# Shaping a minibinder against holo-[acyl-carrier-protein] synthase

The binder covered two neighbouring surfaces of bacterial holo-[acyl-carrier-protein] synthase: a stretch of beta strands mixing hydrophobic and acidic side chains, and a hydrophobic patch on helices, bordered by arginines. Nothing here was measured: all structures and binding outcomes were computational predictions.

Target sequence: MIEGIGIDIVEVERFKGAIERRGEGFLKRLFTDREILYARGKRRPEVHLAARFAAKVCVIKAFGSPLRFREVEILNEASGRPVVFAKALDKDFRISISITHDGGLAVAEALIERL

Starting binder, 94 residues: GRSEKKKEKIIEKLANLIANNPELREMIFKDKFLDALFKKNKKAKKALKKIKKKYKKDPKKAGKELVKLLEKVNKEIPIEERVDEFDKLAEESQ

Predicted complex (target, then binder):
């Protein structure tokens, strides 16, 4: 049963600019240490962070109850496939996300299913 | 260029998703963050109203126009302010 769906679009350079203006504290408002470590290991960390931000927005909107950004953690399997962890959704829901980045945009969608 | 062509493909994918999913469309229309943005931007508010009506006749075209409108409105708001609005909503729910 579909609980909710979310979509968000983020311009990578605008997201990068926000992080640069606000610094590490703002980055840690949005991301866990694991997410930051993952992105820093990539060729273009700003793309991966912008994509995770968009995906977190999608999950929060799809759930329909407010969550903090750090309460939605997006990690990757060895395959590179994104996986979502959110304590509030742990037992009763399945969260599927899709992330695409190209043309300077990061685009995400999320589907939350009640089990 | 290639970058704009890739961007248009992404917009088209999202437009089709919204056109084919009335529940997603209603969630977008009820988005409190977007509602606040449209109240401040009279031109965008008018555009949204026209798009809502267009879904009856041409959902695919309406979807494309909606995605472009959302992209435009999101560009007008600093990322920091978007984050603060989400945190504000989280605080108010407690």
């Amino acid at each position: 049963m579909i609980e909710g769906i979310g979509i968000d679009i983020v311009e990578v350079e605008r997201f990068k600019g926000a992080i640069e203006r606000r610094g590490e504290g703002f980055l840690k408002r949005l991301f866990t240490d694991r997410e930051i470590l993952y992105a820093r290991g990539k060729r273009r960390p700003e793309v991966h962070l912008a994509a995770r931000f968009a995906a977190k927005v999608c999950v929060i909107k799809a759930f329909g109850s407010p969550l903090r950004f750090r309460e939605v953690e997006i990690l990757n399997e060895a395959s590179g496939r994104p996986v979502v962890f959110a304590k509030a959704l742990d037992k009763d829901f399945r969260i599927s996300i899709s992330i695409t980045h190209d043309g300077g945009l990061a685009v995400a969608e999320a589907l939350i299913e009640r089990l | 260029g290639r970058s704009e062509k890739k961007k248009e493909k992404i917009i088209e994918k999202l437009a089709n998703l919204i056109a084919n999913n009335p529940e997603l469309r209603e969630m977008i229309f009820k988005d409190k963050f977007l509602d606040a943005l449209f109240k401040k931007n009279k031109k965008a508010k008018k555009a949204l109203k026209k798009i809502k009506k267009k879904y009856k006749k041409d959902p695919k075209k309406a979807g494309k126009e909606l995605v472009k409108l959302l992209e435009k409105v999101n560009k007008e708001i600093p990322i920091e302010e978007r984050v603060d609005e989400f945190d504000k909503l989280a605080e108010e729910s407690q």

Binder helix 1 lay against the strands, and helix 6 against the target's helices. Each step altered the working design, the best so far, and was compared with it. Changed residues always belong to the binder, and the partners they touch to the target.

## 1. E80Y

In helix 6, E80 touched target A18 and R22 and formed a salt bridge with R21. With E80Y, predicted binding was about the same, and the change was dropped. The tyrosine rested against R22 and F26, perhaps making up for the lost bridge through aromatic contact.

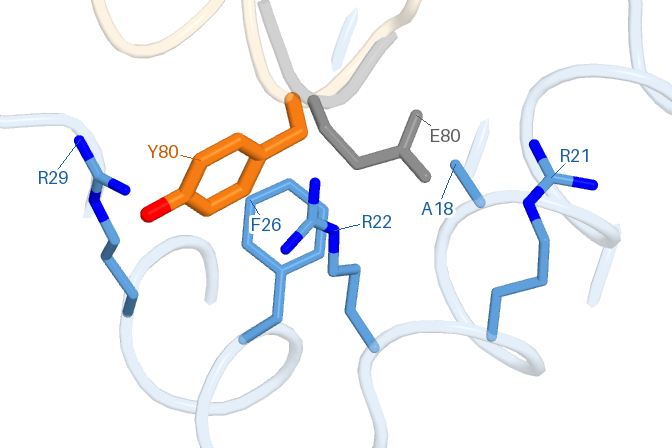
E80Y near target R21, R22 and F26, with the old side chain gray, the new one orange and target residues blue. In every panel, a dashed line is a polar contact in that particular model; the description keeps to bonds found in a majority of the models.

## 2. E71H

E71, in helix 5, sat close to the like charge of target E11. The E71H variant was predicted to bind more tightly and became the working design. Histidine hydrogen-bonded to E11 and touched I9 and L105, probably replacing repulsion with a favorable fit. Binder N74 also gained a hydrogen bond to target D8.

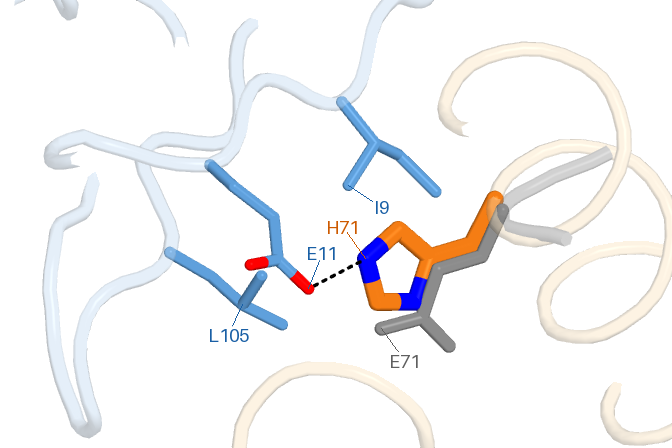
E71H with target I9, E11 and L105.

## 3. I79L + E80D

In helix 6, I79 contacted target F15, A18 and F53, while E80 touched A18, R22 and F26 and paired with R21. Together, the changes were predicted to diminish binding and were discarded. Leucine kept the old partners and added F26; the shorter aspartate left A18 and bridged to R22 instead of R21. These contacts did not explain the loss, and neither change was tested alone.

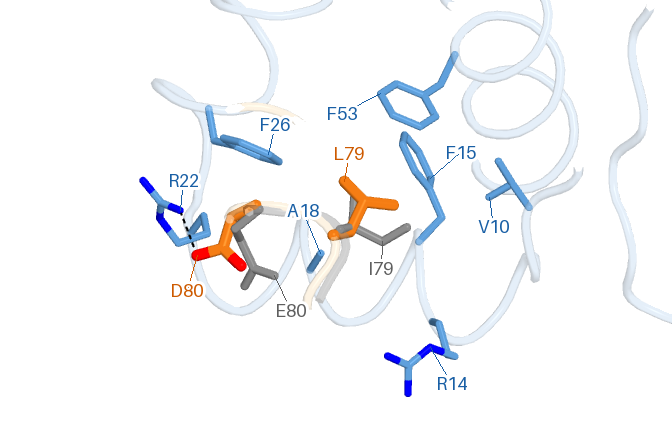
I79L + E80D with target F15, A18, R22, F26 and F53.

## 4. K7R

K7, in helix 1, formed a salt bridge with target E11 and lay against G103 and L105. K7R left predicted binding essentially unchanged and was not kept. Arginine preserved those contacts and added a hydrogen bond to the G103 backbone, so either long, positive side chain seemed adequate.

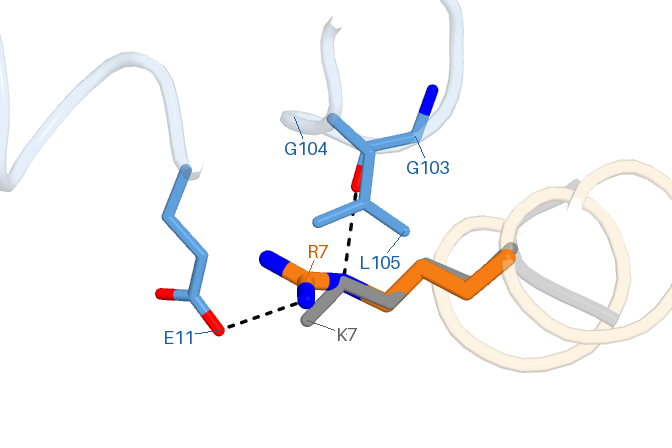
K7R with target E11, G103 and L105.

## 5. I10L

I10, in helix 1, nestled against target T100, H101, D102, L105 and V107. I10L was predicted to boost binding and was carried forward. Leucine had the same partners, but binder L14 gained contact with target V107, and binder F33 with target I60. Leucine branches farther from the backbone and favors helices, which may have helped helix 1 settle.

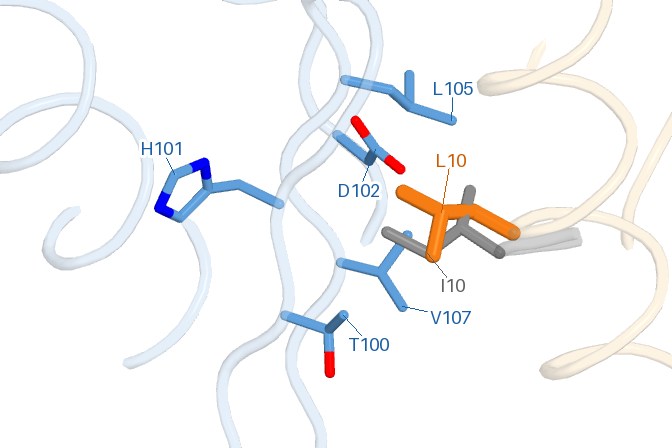
I10L with target T100, H101, D102, L105 and V107.

## 6. A90Y

A90, in helix 6, touched target P66. Predicted binding held level with A90Y, and alanine stayed. Tyrosine extended the contact to L67 and R68, suggesting that this loop had room for bulk but offered little reward for it.

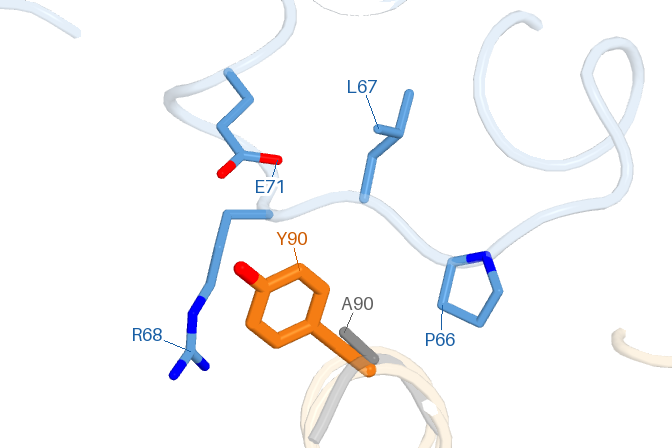
A90Y with target P66, L67 and R68.

## 7. S3K

Near the start of helix 1, S3 hydrogen-bonded to the backbone of target G103. S3K made no appreciable difference to predicted binding and was set aside. Lysine merely leaned on G103, so the serine's bond appeared dispensable.

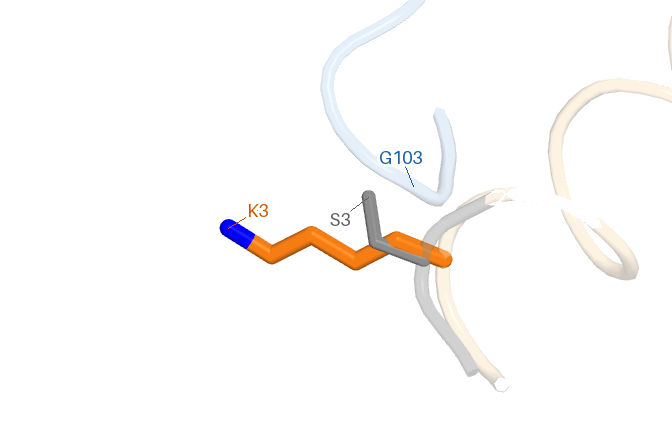
S3K beside target G103.

## 8. N74E

N74, in helix 5, hydrogen-bonded to target D8 and the backbone of I9. The N74E variant was predicted to bind about as tightly and was not adopted. Glutamate touched I9 and engaged R14 through a salt bridge and a backbone hydrogen bond, plausibly trading one useful polar arrangement for another.

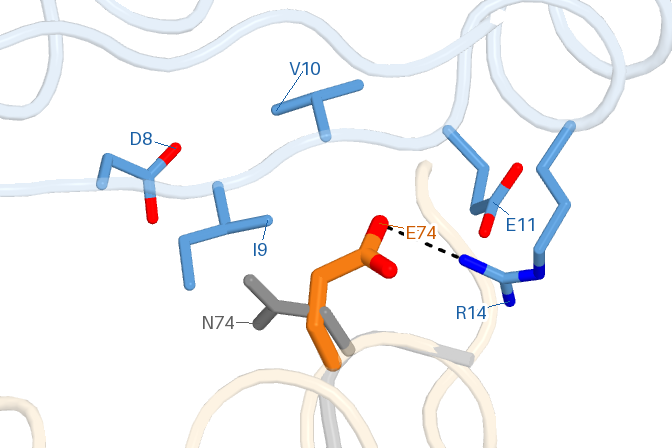
N74E with target D8, I9 and R14.

## 9. H71E

H71 touched target I9 and L105 and hydrogen-bonded to E11. Restoring glutamate with H71E gave a design predicted to bind more weakly, so histidine remained. The histidine's contacts vanished and an acid again faced E11, supporting the interpretation of step 2.

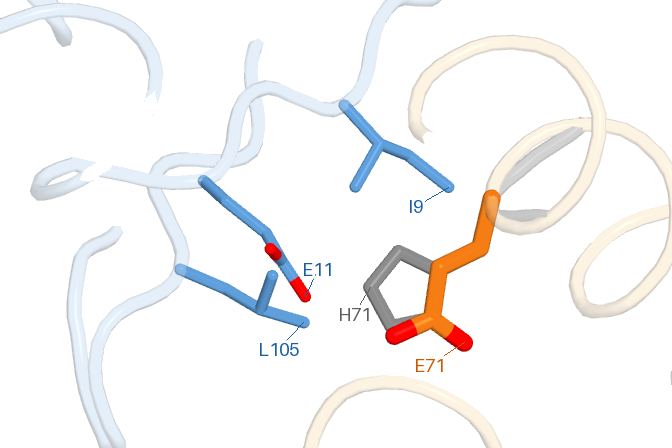
H71E with target I9, E11 and L105.

## 10. K7H + E23W

K7 paired with target E11 and touched G103 and L105, while E23, in a binder loop, only grazed I2 and I5. The pair was predicted to diminish binding and was rejected. Tryptophan lay against I2, G4 and I5. Histidine kept L105 and bonded to the G103 backbone but lost the E11 salt bridge, and binder K6 lost its bridge to target D102. Those losses may have mattered, though the two changes were not separated.

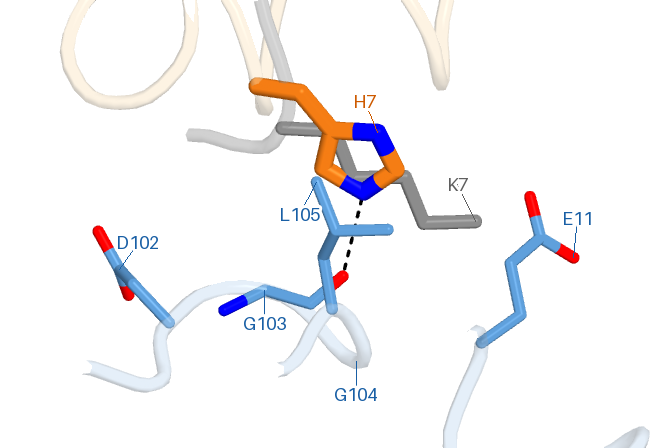
K7H with target E11, D102, G103 and L105.

## 11. L17F

L17, in helix 1, made only a glancing contact with target E109. With L17F the binder was predicted to bind more tightly, and this became the working design. The ring reached I5 and I7 as well as E109, probably covering hydrophobic strand surface beyond leucine's reach.

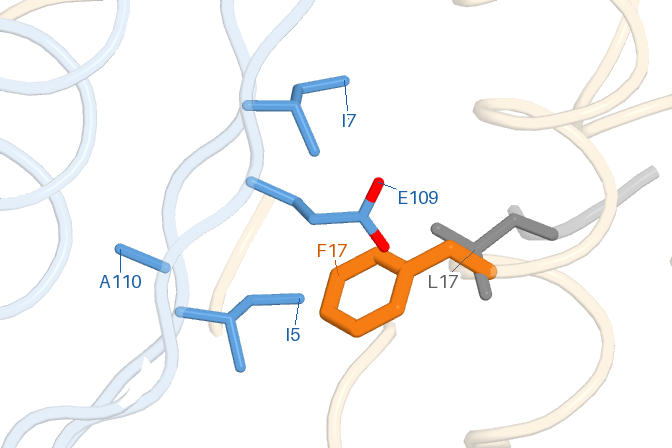
L17F with target I5, I7 and E109.

## 12. N74P

N74 still held its hydrogen bonds to target D8 and the I9 backbone. N74P was predicted to bind far more weakly and was discarded. Proline made neither bond and just brushed R14, while binder F17 lost contact with target I7. Since glutamate had given up the same bonds harmlessly, the likelier cause was proline's rigid, helix-disrupting backbone, together with the lack of replacement polar contacts.

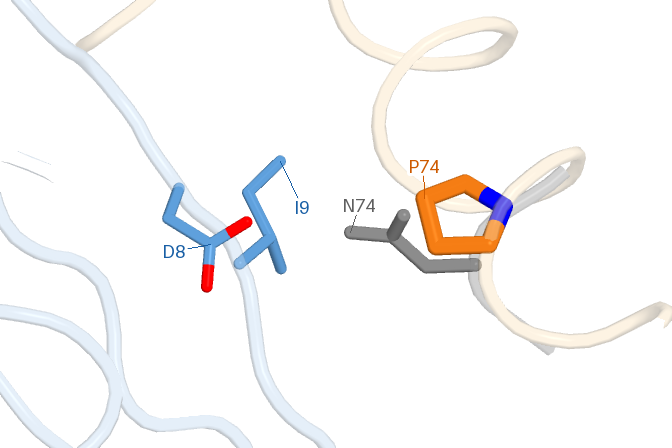
N74P with target D8 and I9.

## 13. S3K

S3, hydrogen-bonded to the target G103 backbone, was changed again, now with F17 present. S3K had little effect on predicted binding, and serine stayed. Lysine touched G103, and binder K13 gained bonds to target S98 and E109, apparently without net benefit.

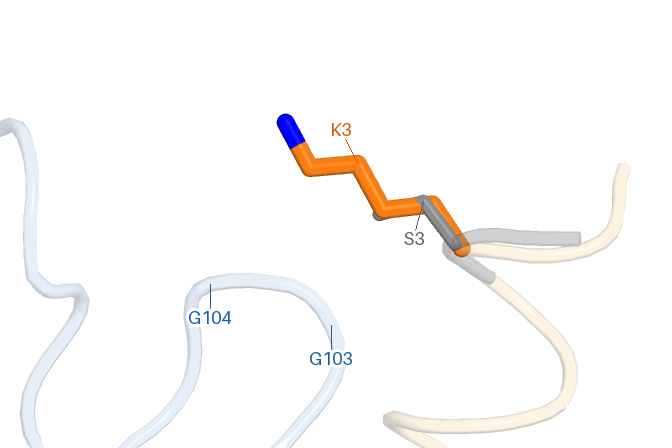
S3K with target G103 and G104.

## 14. K7R

K7, still paired with target E11 and touching G103 and L105, was also revisited. K7R was predicted neither to boost nor to diminish binding and was left out. Arginine again bonded to the G103 backbone, but binder S3 lost its own bond there, possibly cancelling any gain.

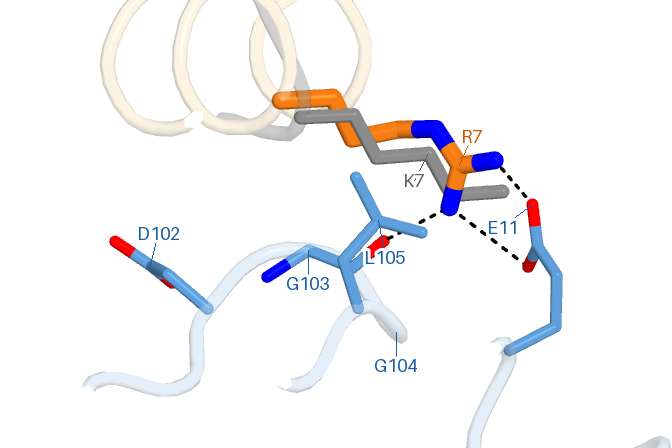
K7R with target E11, D102, G103 and L105.

## 15. E80Y

E80 contacted target A18 and R22 and bridged to R21. In this background, E80Y was predicted to bind comparably and was passed over. Tyrosine settled against R22 and F26 as in step 1, again suggesting that the R21 bridge was replaceable.

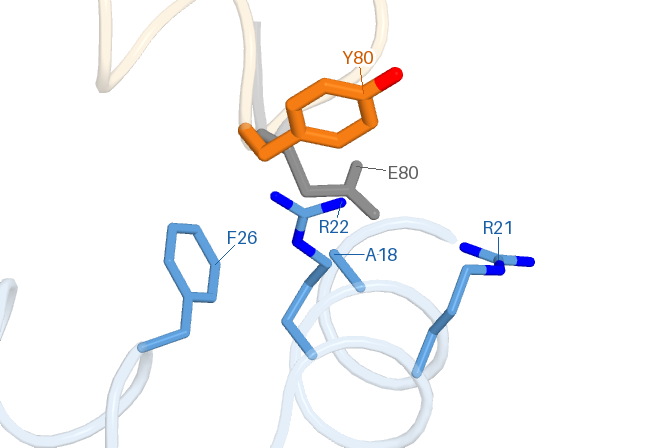
E80Y with target A18, R21, R22 and F26.

## 16. K7R + L24K

K7 engaged target E11, G103 and L105, and L24, in a binder loop, touched I5. The combination was predicted to boost binding, and both changes entered the working design. Arginine kept those partners and added its G103 backbone bond. The new lysine stretched along I2, E3, G4 and I5 and hydrogen-bonded to the I2 backbone. Because K7R alone had been neutral in this same background, L24K probably supplied the gain, though it may have needed the arginine.

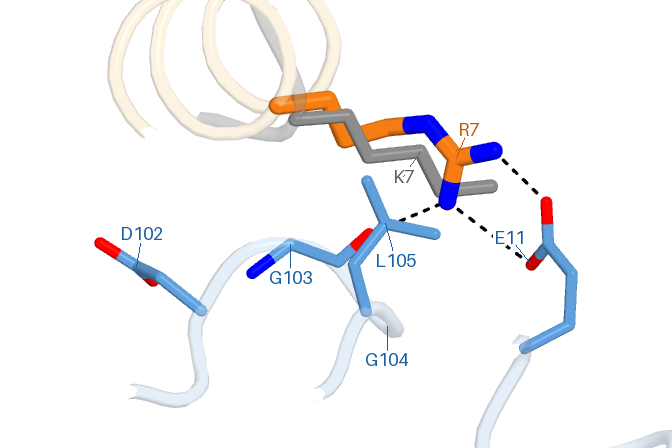
K7R with target E11, G103, G104 and L105.

## 17. E12K + D35L

Neither E12 in helix 1 nor D35 in helix 3 had a persistent target contact. Predicted binding hardly moved with E12K + D35L, and neither was retained. The new side chains also stayed clear of the target, the likely reason they mattered so little.

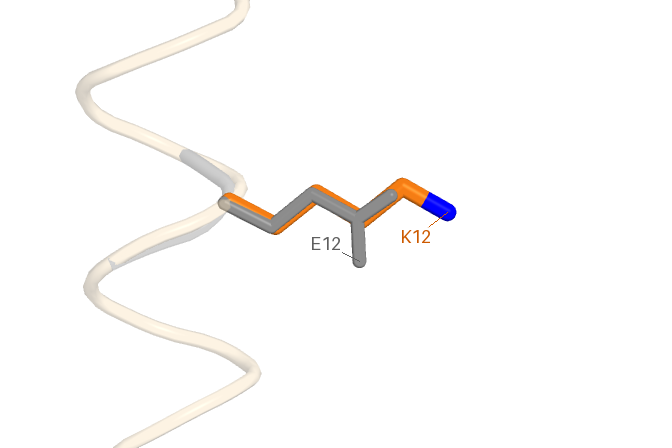
E12K, with no target residue near enough to be drawn.

## 18. F86I + A90I

In helix 6, F86 lay against target V57, I60 and F69, and A90 against P66. The double change was predicted to bind about equally well and was not taken up. I86 kept V57 and F69 but lost I60, which I90 picked up alongside P66 and R68. Added bulk at one position may have compensated for its removal at the other.

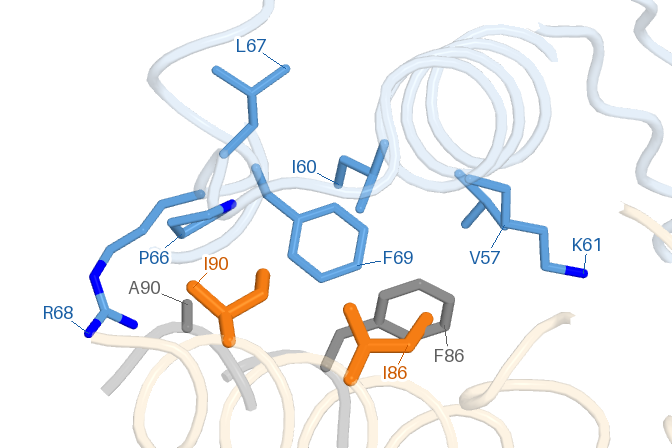
F86I + A90I with target V57, I60, P66, R68 and F69.

## 19. L14A

L14, in helix 1, sat against target I7, V107 and E109. L14A was predicted to diminish binding, so leucine stayed. Alanine scarcely reached those partners, probably leaving a gap between helix and strands, and binder F17 lost contact with target L111.

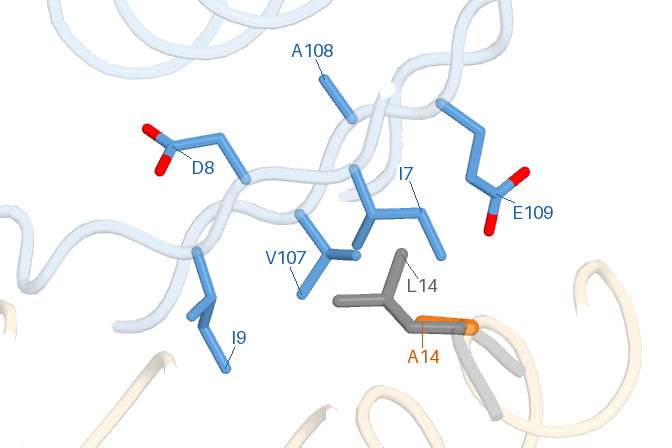
L14A with target I7, V107 and E109.

## What the target favors

The best design came from step 16 and carried K7R + I10L + L17F + L24K + E71H. It was predicted to bind far more tightly than the starting binder, with a confidently modelled interface.

Final binder: GRSEKKREKLIEKLANFIANNPEKREMIFKDKFLDALFKKNKKAKKALKKIKKKYKKDPKKAGKELVKLLHKVNKEIPIEERVDEFDKLAEESQ

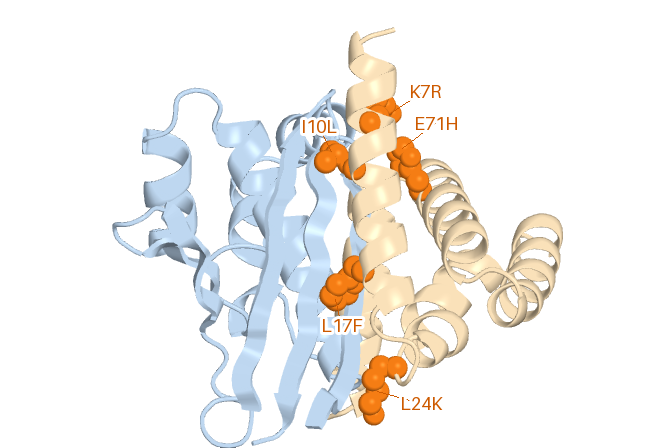
The final complex, with the target pale blue, the binder pale orange and side chains that differ from the start as orange spheres.

Along the strands, the predictions favored substantial hydrophobic side chains on binder helix 1: leucine at 10 against target L105 and V107, leucine at 14 against I7 and V107, and phenylalanine at 17 over I5 and I7. Near target E11, they favored histidine at binder position 71 and accepted lysine or arginine at 7. Lysine at 24, running along the target's first strand, was favored in the company of R7.

On the helical patch, binder I79, V83 and F86 supplied hydrophobic contact, while D84 and D87 paired with target R29, and E91 with R68. Most of these were never varied, so their importance rests on modelled contacts alone. Binder positions 3, 80 and 90 tolerated quite different side chains without predicted gain, and position 74 accepted asparagine or glutamate.

The predictions argued against an acid at 71, alanine at 14 and, most strongly, proline at 74. They also disfavored I79L + E80D and K7H + E23W as pairs. Extra contacts alone did not ensure tighter predicted binding; the favored changes appeared to relieve charge repulsion or improve the fit along the strands.